# Mutating an antibody Fv against a bacterial ferredoxin subunit

The target was the non-heme iron oxygenase ferredoxin subunit from an Elusimicrobiota bacterium.

Target sequence: MASKIKLAPESAIKEGQTYVYDVLENKKKVALRRLDGKIYAFEDRCSHDDGELASGPVLENCMIECPRHGARFNIKTGKVLRMPAVVDIETYPVNIKEGDVWIEMPADAG

Starting antibody, numbered sequentially along each chain: VH: QVQLVQSGAEVRKPGASVKVSCKASGDSFSDLYISWVRQAPGQGLEWMGGIVVFLGETNYAQAFQGRVTITANESTSTAYMELSSLRSEDTAIYYCARNRRKYPGLFYWGAGTLVTVSS VL: DIQMTQSPSTLSASIGDRVTITCRASEGSKYNFAWYQQKPGKAPKLLIYKASTLQSGAPSRFSGSGSGTDFTLTISSLQPDDFATYYCQQLYLSSITFGGGTKLEIK

In silico complex, binder last:
């Protein structure tokens, strides 16, 4: 089942910063980043070694680089852009409702 | 339906090369991480290398560095493994295997290709 | 390349026994840790991924656990169909490493 989760007021999410939220009773971390006015949501977990991703630098072309071993991901799509990661990260649809940032989390397949 | 169809058995002499193909169907090919794993008779599984298709980037096991080349052709949804400077110890079944999107692990395996290297 | 130590290399057990196979990894994460079952003449088959998630279609008597460096595969009540060789696997730094395998023989 999909979940809709309120994370923050839209006004709290500033351009150029990455914000991390614990969700699902602290079982998952979600990062928010505003890029050219639009807010994107992605999992704060490098698919290479399960480490925190959101503290890494955001580079040109909407890339975030994991600070541990330099894996790169597209913030908008989650697509892996550089080894040592070999699979994508999760991203979540974002909706702004009544001035608040909401995300839609898909049901875990298993 | 997800399938990995491998090319047929090969016989080679020592010093030759062999190229094994692996045609993938079912999912978007460019999203795949495709690995090659071999198994000599009576032995365990040995990872040779893999390719992240979208990136065209490869990584090889230390033991095969310099002898193995893994490539992919997106227009045919086919990955290839070429092993050069063959020795009798390279006689094995060669598998291709792939992940499921966003999950590590080799969820789907080809049926294997027997490569026999005989003097 | 990481070090993977799988034990035992051979295990003889009776139908109904609880069986445990262990694997020690020098590096990696449980998210990228998996177990495979292989029967003679067949390709390996994924059994457990993310260290503890059972693959669809695998019997519920199989379970996996562990984190950090130590991982286990447990069969709660051994069945005749469980005669096979089992391999652990870690993915780290874009490289896959398999354990040496455990041949499970039914007494």
């Amino acid at each position: 089942m999909a979940s809709k989760i309120k994370l923050a007021p839209e006004s709290a999410i500033k351009e150029g910063q990455t914000y991390v939220y614990d969700v699902l009773e602290n079982k998952k971390k979600v990062a928010l980043r505003r890029l050219d006015g639009k807010i994107y949501a992605f999992e704060d977990r490098c698919s290479h070694d399960d480490g925190e991703l959101a503290s890494g630098p955001v580079l040109e072309n909407c890339m975030i680089e994991c600070p541990r071993h330099g894996a790169r991901f597209n913030i908008k799509t989650g697509k892996v852009l550089r080894m040592p990661a070999v699979v994508d990260i999760e991203t979540y649809p974002v909706n702004i409702k009544e001035g608040d940032v909401w995300i839609e989390m898909p049901a875990d397949a298993g | 339906q997800v399938q990995l169809v491998q090319s047929g058995a090969e016989v080679r002499k020592p010093g030759a090369s062999v190229k094994v193909s692996c045609k993938a169907s079912g999912d978007s090919f460019s999203d795949l991480y495709i690995s090659w794993v071999r198994q000599a008779p009576g032995q365990g599984l040995e990872w040779m290398g893999g390719i992240v298709v979208f990136l065209g980037e490869t990584n090889y096991a230390q033991a095969f560095q310099g002898r193995v080349t893994i490539t992919a052709n997106e227009s045919t949804s086919t990955a290839y493994m070429e092993l050069s400077s063959l020795r009798s110890e390279d006689t094995a079944i060669y598998y291709c295997a792939r992940n499921r999107r966003k999950y590590p692990g080799l969820f789907y395996w080809g049926a294997g290709t027997l490569v026999t290297v005989s003097s | 390349d990481i070090q993977m130590t799988q034990s035992p290399s051979t295990l003889s057990a009776s139908i109904g026994d609880r069986v445990t196979i262990t694997c020690r990894a020098s590096e990696g994460s449980k998210y990228n840790f998996a177990w495979y079952q292989q029967k003679p003449g067949k390709a390996p088959k994924l059994l457990i991924y993310k260290a503890s998630t059972l693959q669809s279609g695998a019997p519920s008597r199989f379970s996996g656990s562990g984190s950090g460096t130590d991982f286990t595969l447990t069969i709660s009540s051994l069945q005749p169909d469980d005669f096979a060789t089992y391999y652990c696997q870690q993915l780290y730094l874009s490289s896959i490493t398999f354990g040496g395998g455990t041949k499970l023989e039914i007494k």

Structures and binding changes were computed, not measured, and reflect how a prediction model judged each interface.

## Heavy Leu55Glu/Glu57Ile

The first mutant changed two residues in CDR-H2: heavy Leu55, which lay against target Leu81 and Arg82, and heavy Glu57, which rested on target Met83. Predicted binding was much weaker than for the starting antibody, which remained the current lead. The model could not place the mutant reliably. A carboxylate beside a leucine is a plausible liability, but either mutation could have been responsible.

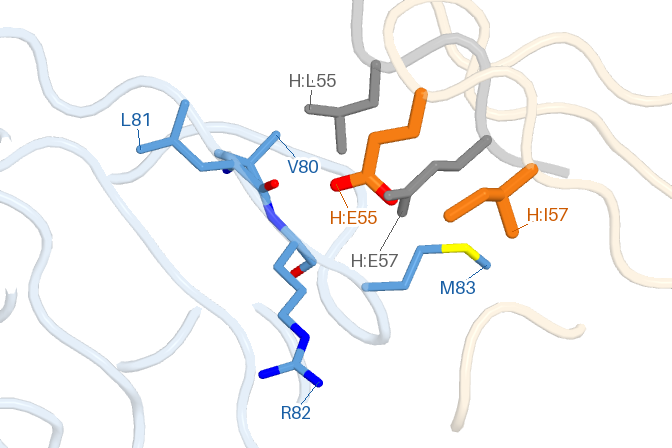
Heavy Leu55Glu/Glu57Ile, with old side chains in gray, new ones in orange, and target Val80, Leu81, Arg82 and Met83 in blue. The close-ups each come from a single predicted structure, whose polar contacts are dashed; a bond that most other predictions lack is treated as absent in the text.

## Light Leu93Ala

In CDR-L3, light Leu93 touched target His48, His69 and Pro84, and its backbone hydrogen-bonded to His48. With alanine there, predicted binding was essentially unchanged, and leucine was kept. The antibody adopted a different pose, in which Ala93 only grazed target Arg82, Met83 and Pro84, so the tie said little about leucine's value in the original arrangement.

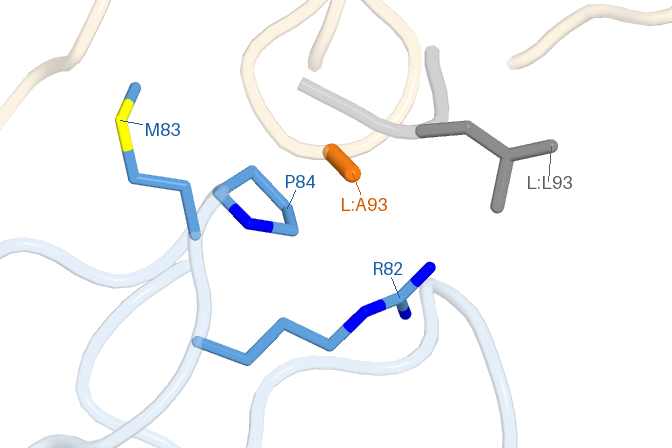
Light Leu93Ala near target Arg82, Met83 and Pro84, with the old binder laid onto the new pose.

## Heavy Glu57Gln

Heavy Glu57, lying on target Met83, traded its carboxylate for a neutral amide. Predicted binding improved, making this the current lead. Gln57 only brushed Met83, while heavy Lys102 gained contact with target Ile89 and Glu90, among other shifts. Removing a charge beside a hydrophobic methionine may have helped.

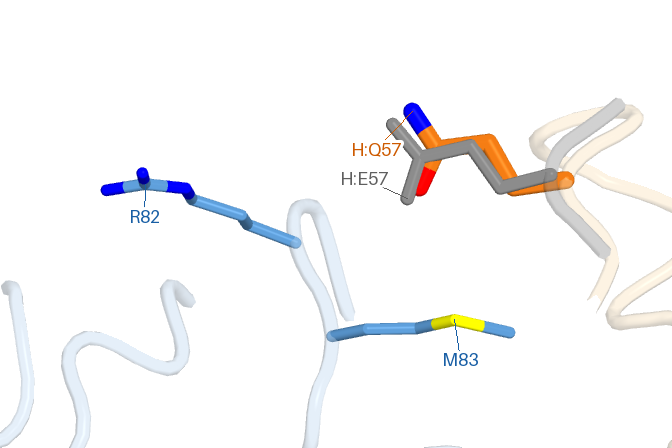
Heavy Glu57Gln beside target Arg82 and Met83.

## Heavy Asn59Asp/light Ser94Phe

Heavy Asn59 in CDR-H2 touched target Met83, while light Ser94 in CDR-L3 sat against target Pro84 and hydrogen-bonded to its backbone. By the model, the aspartate and phenylalanine version was far less likely to bind, and it was dropped. No dependable pose emerged. The new charge, the bulky ring or both may have been a poor fit.

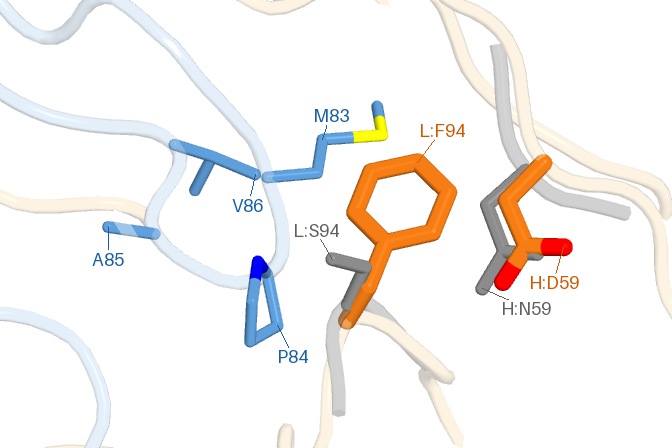
Heavy Asn59Asp/light Ser94Phe with target Met83, Pro84, Ala85 and Val86.

## Heavy Val52Phe/light Lys50Ser

Phenylalanine replaced heavy Val52, a CDR-H2 residue touching target Val86, and serine replaced light Lys50, a CDR-L2 residue with no consistent target contact. The pair badly underperformed the current lead in silico and left the pose uncertain. Crowding by the ring seems plausible, although the light-chain mutation cannot be cleared.

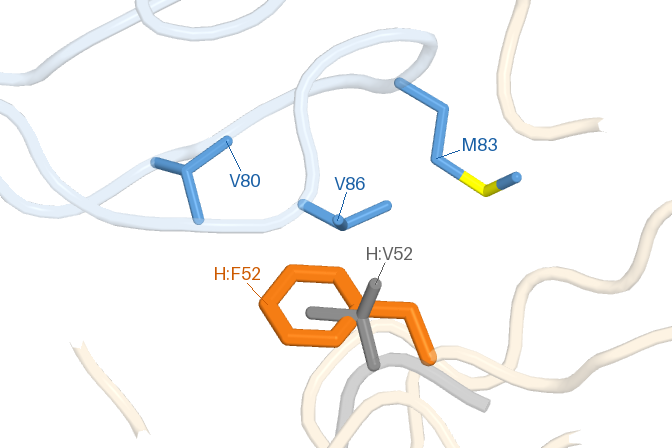
Heavy Val52Phe near target Val80, Met83 and Val86.

## Heavy Val52Ile/light Ser94Ala

Here heavy Val52, on target Val86, grew by one carbon, and light Ser94 lost the hydroxyl that bonded to the backbone of target Pro84. Predicted binding was stronger, and both mutations were carried forward. Ile52 spanned target Met83 and Val86, Ala94 touched Met83 and Pro84, and heavy Arg100 gained a hydrogen bond to the backbone of target Gly110. Fuller nonpolar packing around Met83 may explain the gain, though neither mutation was tested alone.

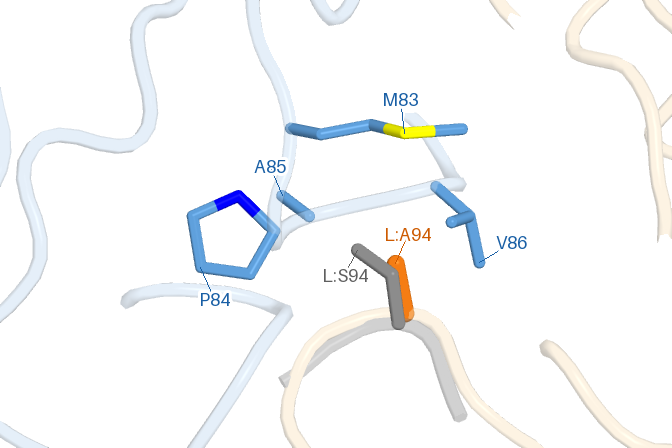
Light Ser94Ala with target Met83, Pro84, Ala85 and Val86.

## Heavy Ile52Gly

Glycine removed the heavy Ile52 side chain that bridged target Met83 and Val86. Predicted binding was sharply reduced, so isoleucine stayed. Gly52 made no lasting contact, heavy Lys102 came away from target Asp88, and light Tyr92 left target His48. This single mutation suggested that hydrophobic bulk at position 52 helps seat the wider interface.

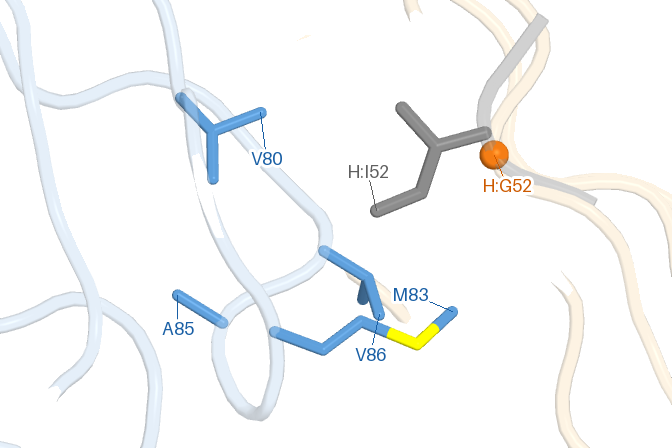
Heavy Ile52Gly near target Val80, Met83, Ala85 and Val86.

## Heavy Tyr33Ala/Gln57Tyr

This mutant took a ring from heavy Tyr33 in CDR-H1, which leaned on target Val86, and added one at heavy Gln57, next to target Met83. It fell far behind the current lead in silico, and the model found no convincing placement. Uncovering Val86 or crowding Met83 could each account for that.

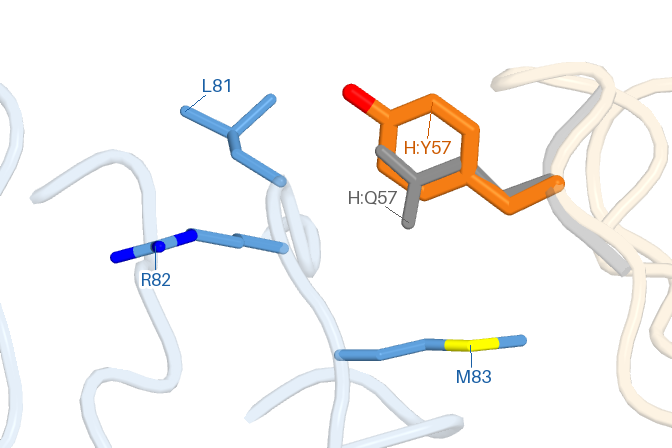
Heavy Gln57Tyr beside target Leu81, Arg82 and Met83.

## Heavy Pro104Val

Heavy Pro104 in CDR-H3 rested on target Val87. Swapping it for valine left predicted binding about the same, and proline was retained. Valine kept the contact, suggesting that either compact nonpolar residue can serve. Nearby, heavy Lys102 gained a salt bridge to target Glu90 but lost touch with target Ile89.

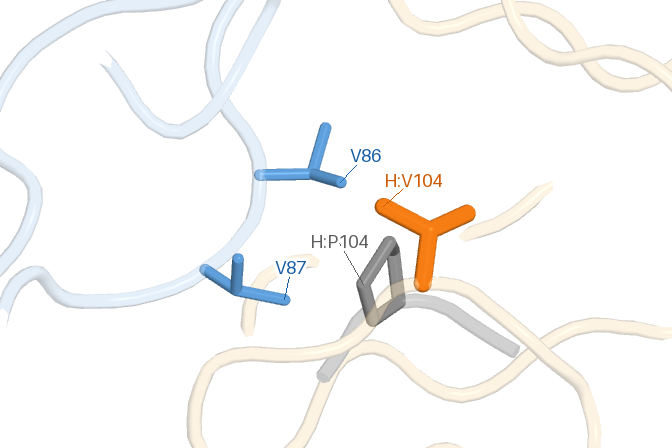
Heavy Pro104Val with target Val86 and Val87.

## Heavy Lys102Tyr

Also in CDR-H3, heavy Lys102 stretched along target Asp88, Ile89 and Glu90. The tyrosine mutant outperformed the current lead in silico and took its place. Tyr102 kept those contacts, and its backbone hydrogen-bonded to target Arg45. Heavy Arg101 also settled against target Asp88, forming a backbone-to-backbone hydrogen bond. Although lysine looks a natural partner for acidic residues, a broad, rigid ring may have positioned the loop better.

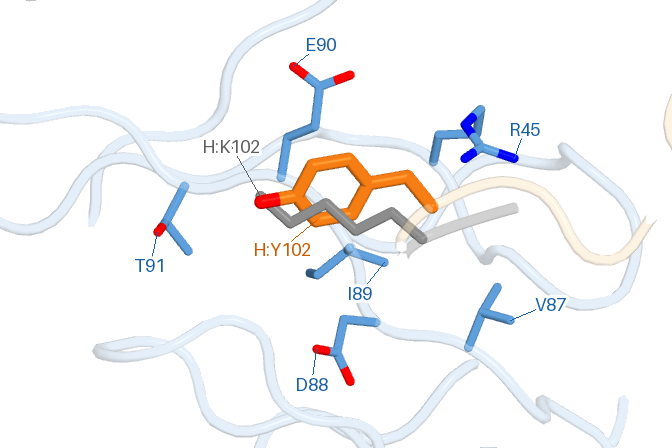
Heavy Lys102Tyr among target Arg45, Val87, Asp88, Ile89 and Glu90.

## Heavy Asn99Thr/light Ala94Ser

Heavy Asn99, a CDR-H3 residue on target Val87, became threonine, while light Ala94, on target Met83 and Pro84, reverted to serine. The model rated this mutant more likely to bind, and it became the current lead. Thr99 stayed on Val87, and Ser94 touched only Pro84. Light Tyr31 picked up target His48 and Asp49 as light Tyr92 and Ser29 released them. Threonine's methyl group may suit the valine, but its effect was not separated from the reversion.

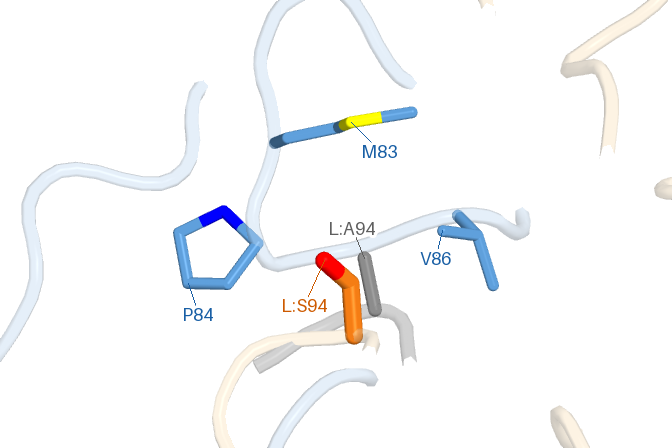
Light Ala94Ser near target Met83, Pro84 and Val86.

## Heavy Leu55Ile

Heavy Leu55, in contact with target Leu81, was exchanged for its isomer. Predicted binding held roughly steady, and the current lead stood. Ile55 met the same residue, so the position of the branch apparently mattered little.

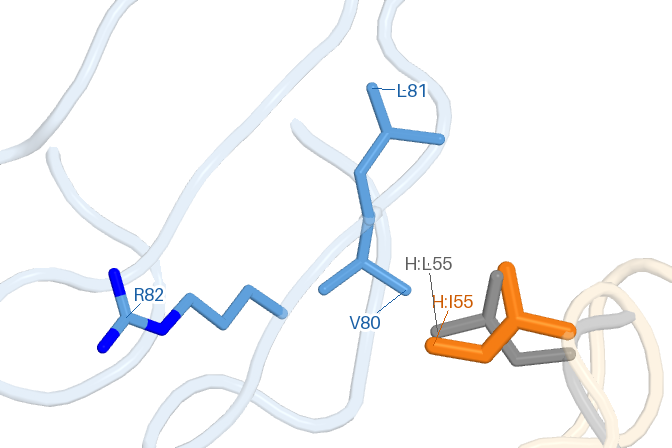
Heavy Leu55Ile beside target Val80, Leu81 and Arg82.

## Heavy Leu55Phe/Thr58Met

Two CDR-H2 residues were enlarged: heavy Leu55, on target Leu81, and heavy Thr58, which skimmed target Met83. Predicted binding was much weaker, and neither mutation was kept. Both new residues made the same contacts as the old, and light Ser94 additionally reached Met83, so the contacts did not explain the loss.

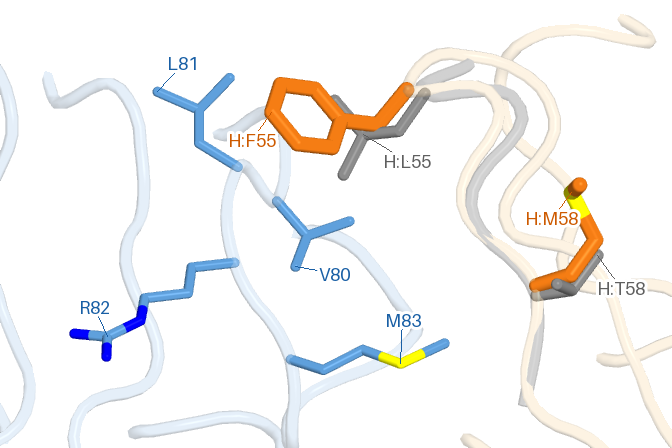
Heavy Leu55Phe/Thr58Met with target Val80, Leu81, Arg82 and Met83.

## Light Leu93Asn

Light Leu93, nestled against target His69 and Pro84, gave way to a polar residue of similar size. Predicted binding was reduced, and leucine stayed. Asn93 hydrogen-bonded to target His48 through both backbone and side chain but left His69 and Pro84, while CDR-L1 contacts shifted. In this pose, the new bonds may not have repaid the lost packing and the cost of stripping water from an amide.

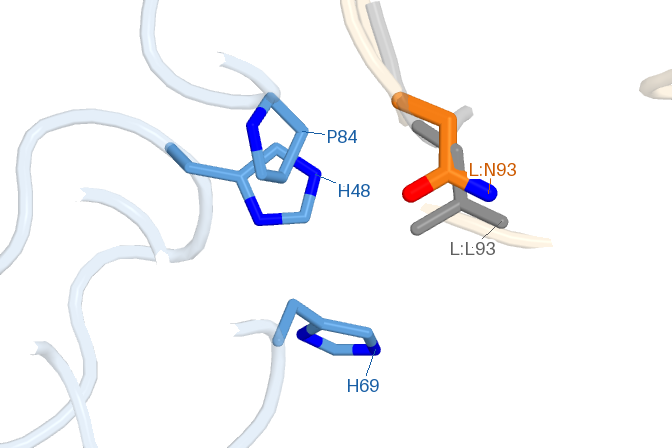
Light Leu93Asn near target His48, His69 and Pro84.

## Heavy Tyr33Arg/Asn59Asp

Charged residues replaced heavy Tyr33, on target Val86, and heavy Asn59, on target Met83. By the model, the result was far less likely to bind than the current lead. Arg33 still reached Val86, whereas Asp59 hardly met Met83. Charge probably suited this nonpolar patch poorly, though the blame could not be divided.

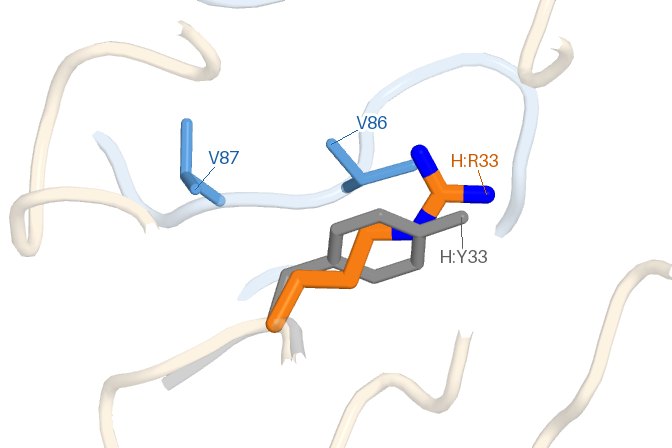
Heavy Tyr33Arg beside target Val86 and Val87.

## Light Ser94His

Light Ser94, against target Pro84, was changed to histidine. There was no appreciable change in predicted binding, so serine remained. His94 contacted target Met83 instead. Light Tyr92 gained contacts with target His48 and His69 while light Tyr31 and Leu93 gave some up, and these shifts may have cancelled out.

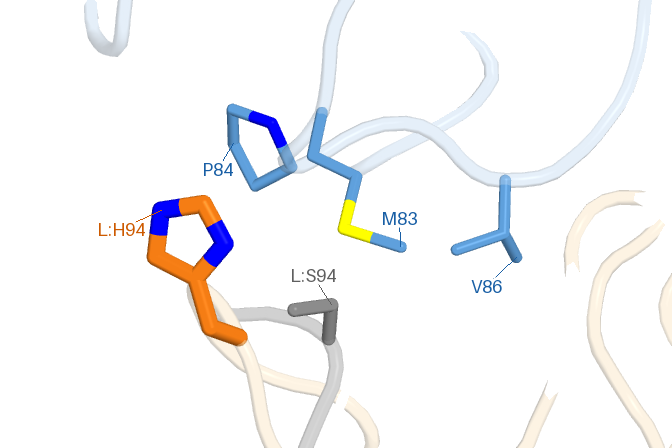
Light Ser94His with target Met83, Pro84 and Val86.

## Heavy Arg100His/light Leu93Ile

Heavy Arg100 in CDR-H3 hydrogen-bonded to the backbone of target Gly110, and light Leu93 lay on target His69 and Pro84. With histidine and isoleucine in their places, the mutant underperformed in silico and was set aside. His100 lost that bond and only grazed target Val87. Ile93 kept His69 and bonded to target His48 through its backbone, but left Pro84. Either loss could have contributed.

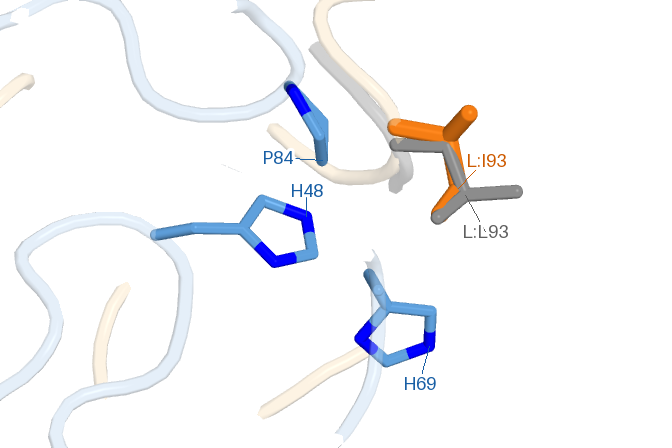
Light Leu93Ile near target His48, His69 and Pro84.

## Heavy Val52Ile/Glu57Gln/Asn99Thr/Lys102Tyr

The best design carried these four heavy-chain mutations, with the light chain back at its original sequence. Its predicted binding was far stronger than the starting antibody's, and its interface was modelled with confidence.

Final sequence: VH: QVQLVQSGAEVRKPGASVKVSCKASGDSFSDLYISWVRQAPGQGLEWMGGIIVFLGQTNYAQAFQGRVTITANESTSTAYMELSSLRSEDTAIYYCARTRRYYPGLFYWGAGTLVTVSS VL: DIQMTQSPSTLSASIGDRVTITCRASEGSKYNFAWYQQKPGKAPKLLIYKASTLQSGAPSRFSGSGSGTDFTLTISSLQPDDFATYYCQQLYLSSITFGGGTKLEIK

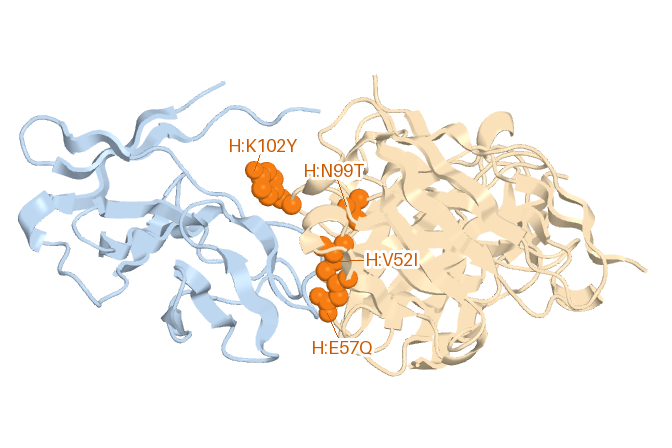
The final complex, with the target in pale blue, the binder in pale orange and side chains that differ from the start as orange spheres.

## What this target wants from a binder

The predictions favor uncharged, closely fitting side chains over target Leu81, Met83, Pro84, Val86 and Val87. Heavy position 52 gave the clearest evidence, with isoleucine far ahead of glycine. Around it, the model favors glutamine over glutamate at heavy 57 and accepts leucine or isoleucine at heavy 55 and proline or valine at heavy 104. Heavy Tyr33, Asn59 and Thr99 completed this surface, though those positions were only changed in pairs.

Along target Asp88 to Glu90, the predictions favor tyrosine over lysine at heavy 102, alongside heavy Arg101, which formed a salt bridge with Asp88 in the final model. On the light chain, leucine remains the best-supported choice at 93, facing target His69 and Pro84, although alanine tied in another pose. Light 94 appeared to tolerate serine, alanine or histidine.

The model argues against emptying heavy 52 or putting asparagine at light 93. More tentatively, since these came only in double mutants, it disfavors new charges at heavy 33, 55 and 59, alanine at heavy 33, and large aromatic rings at heavy 52, 55 and 57 or light 94.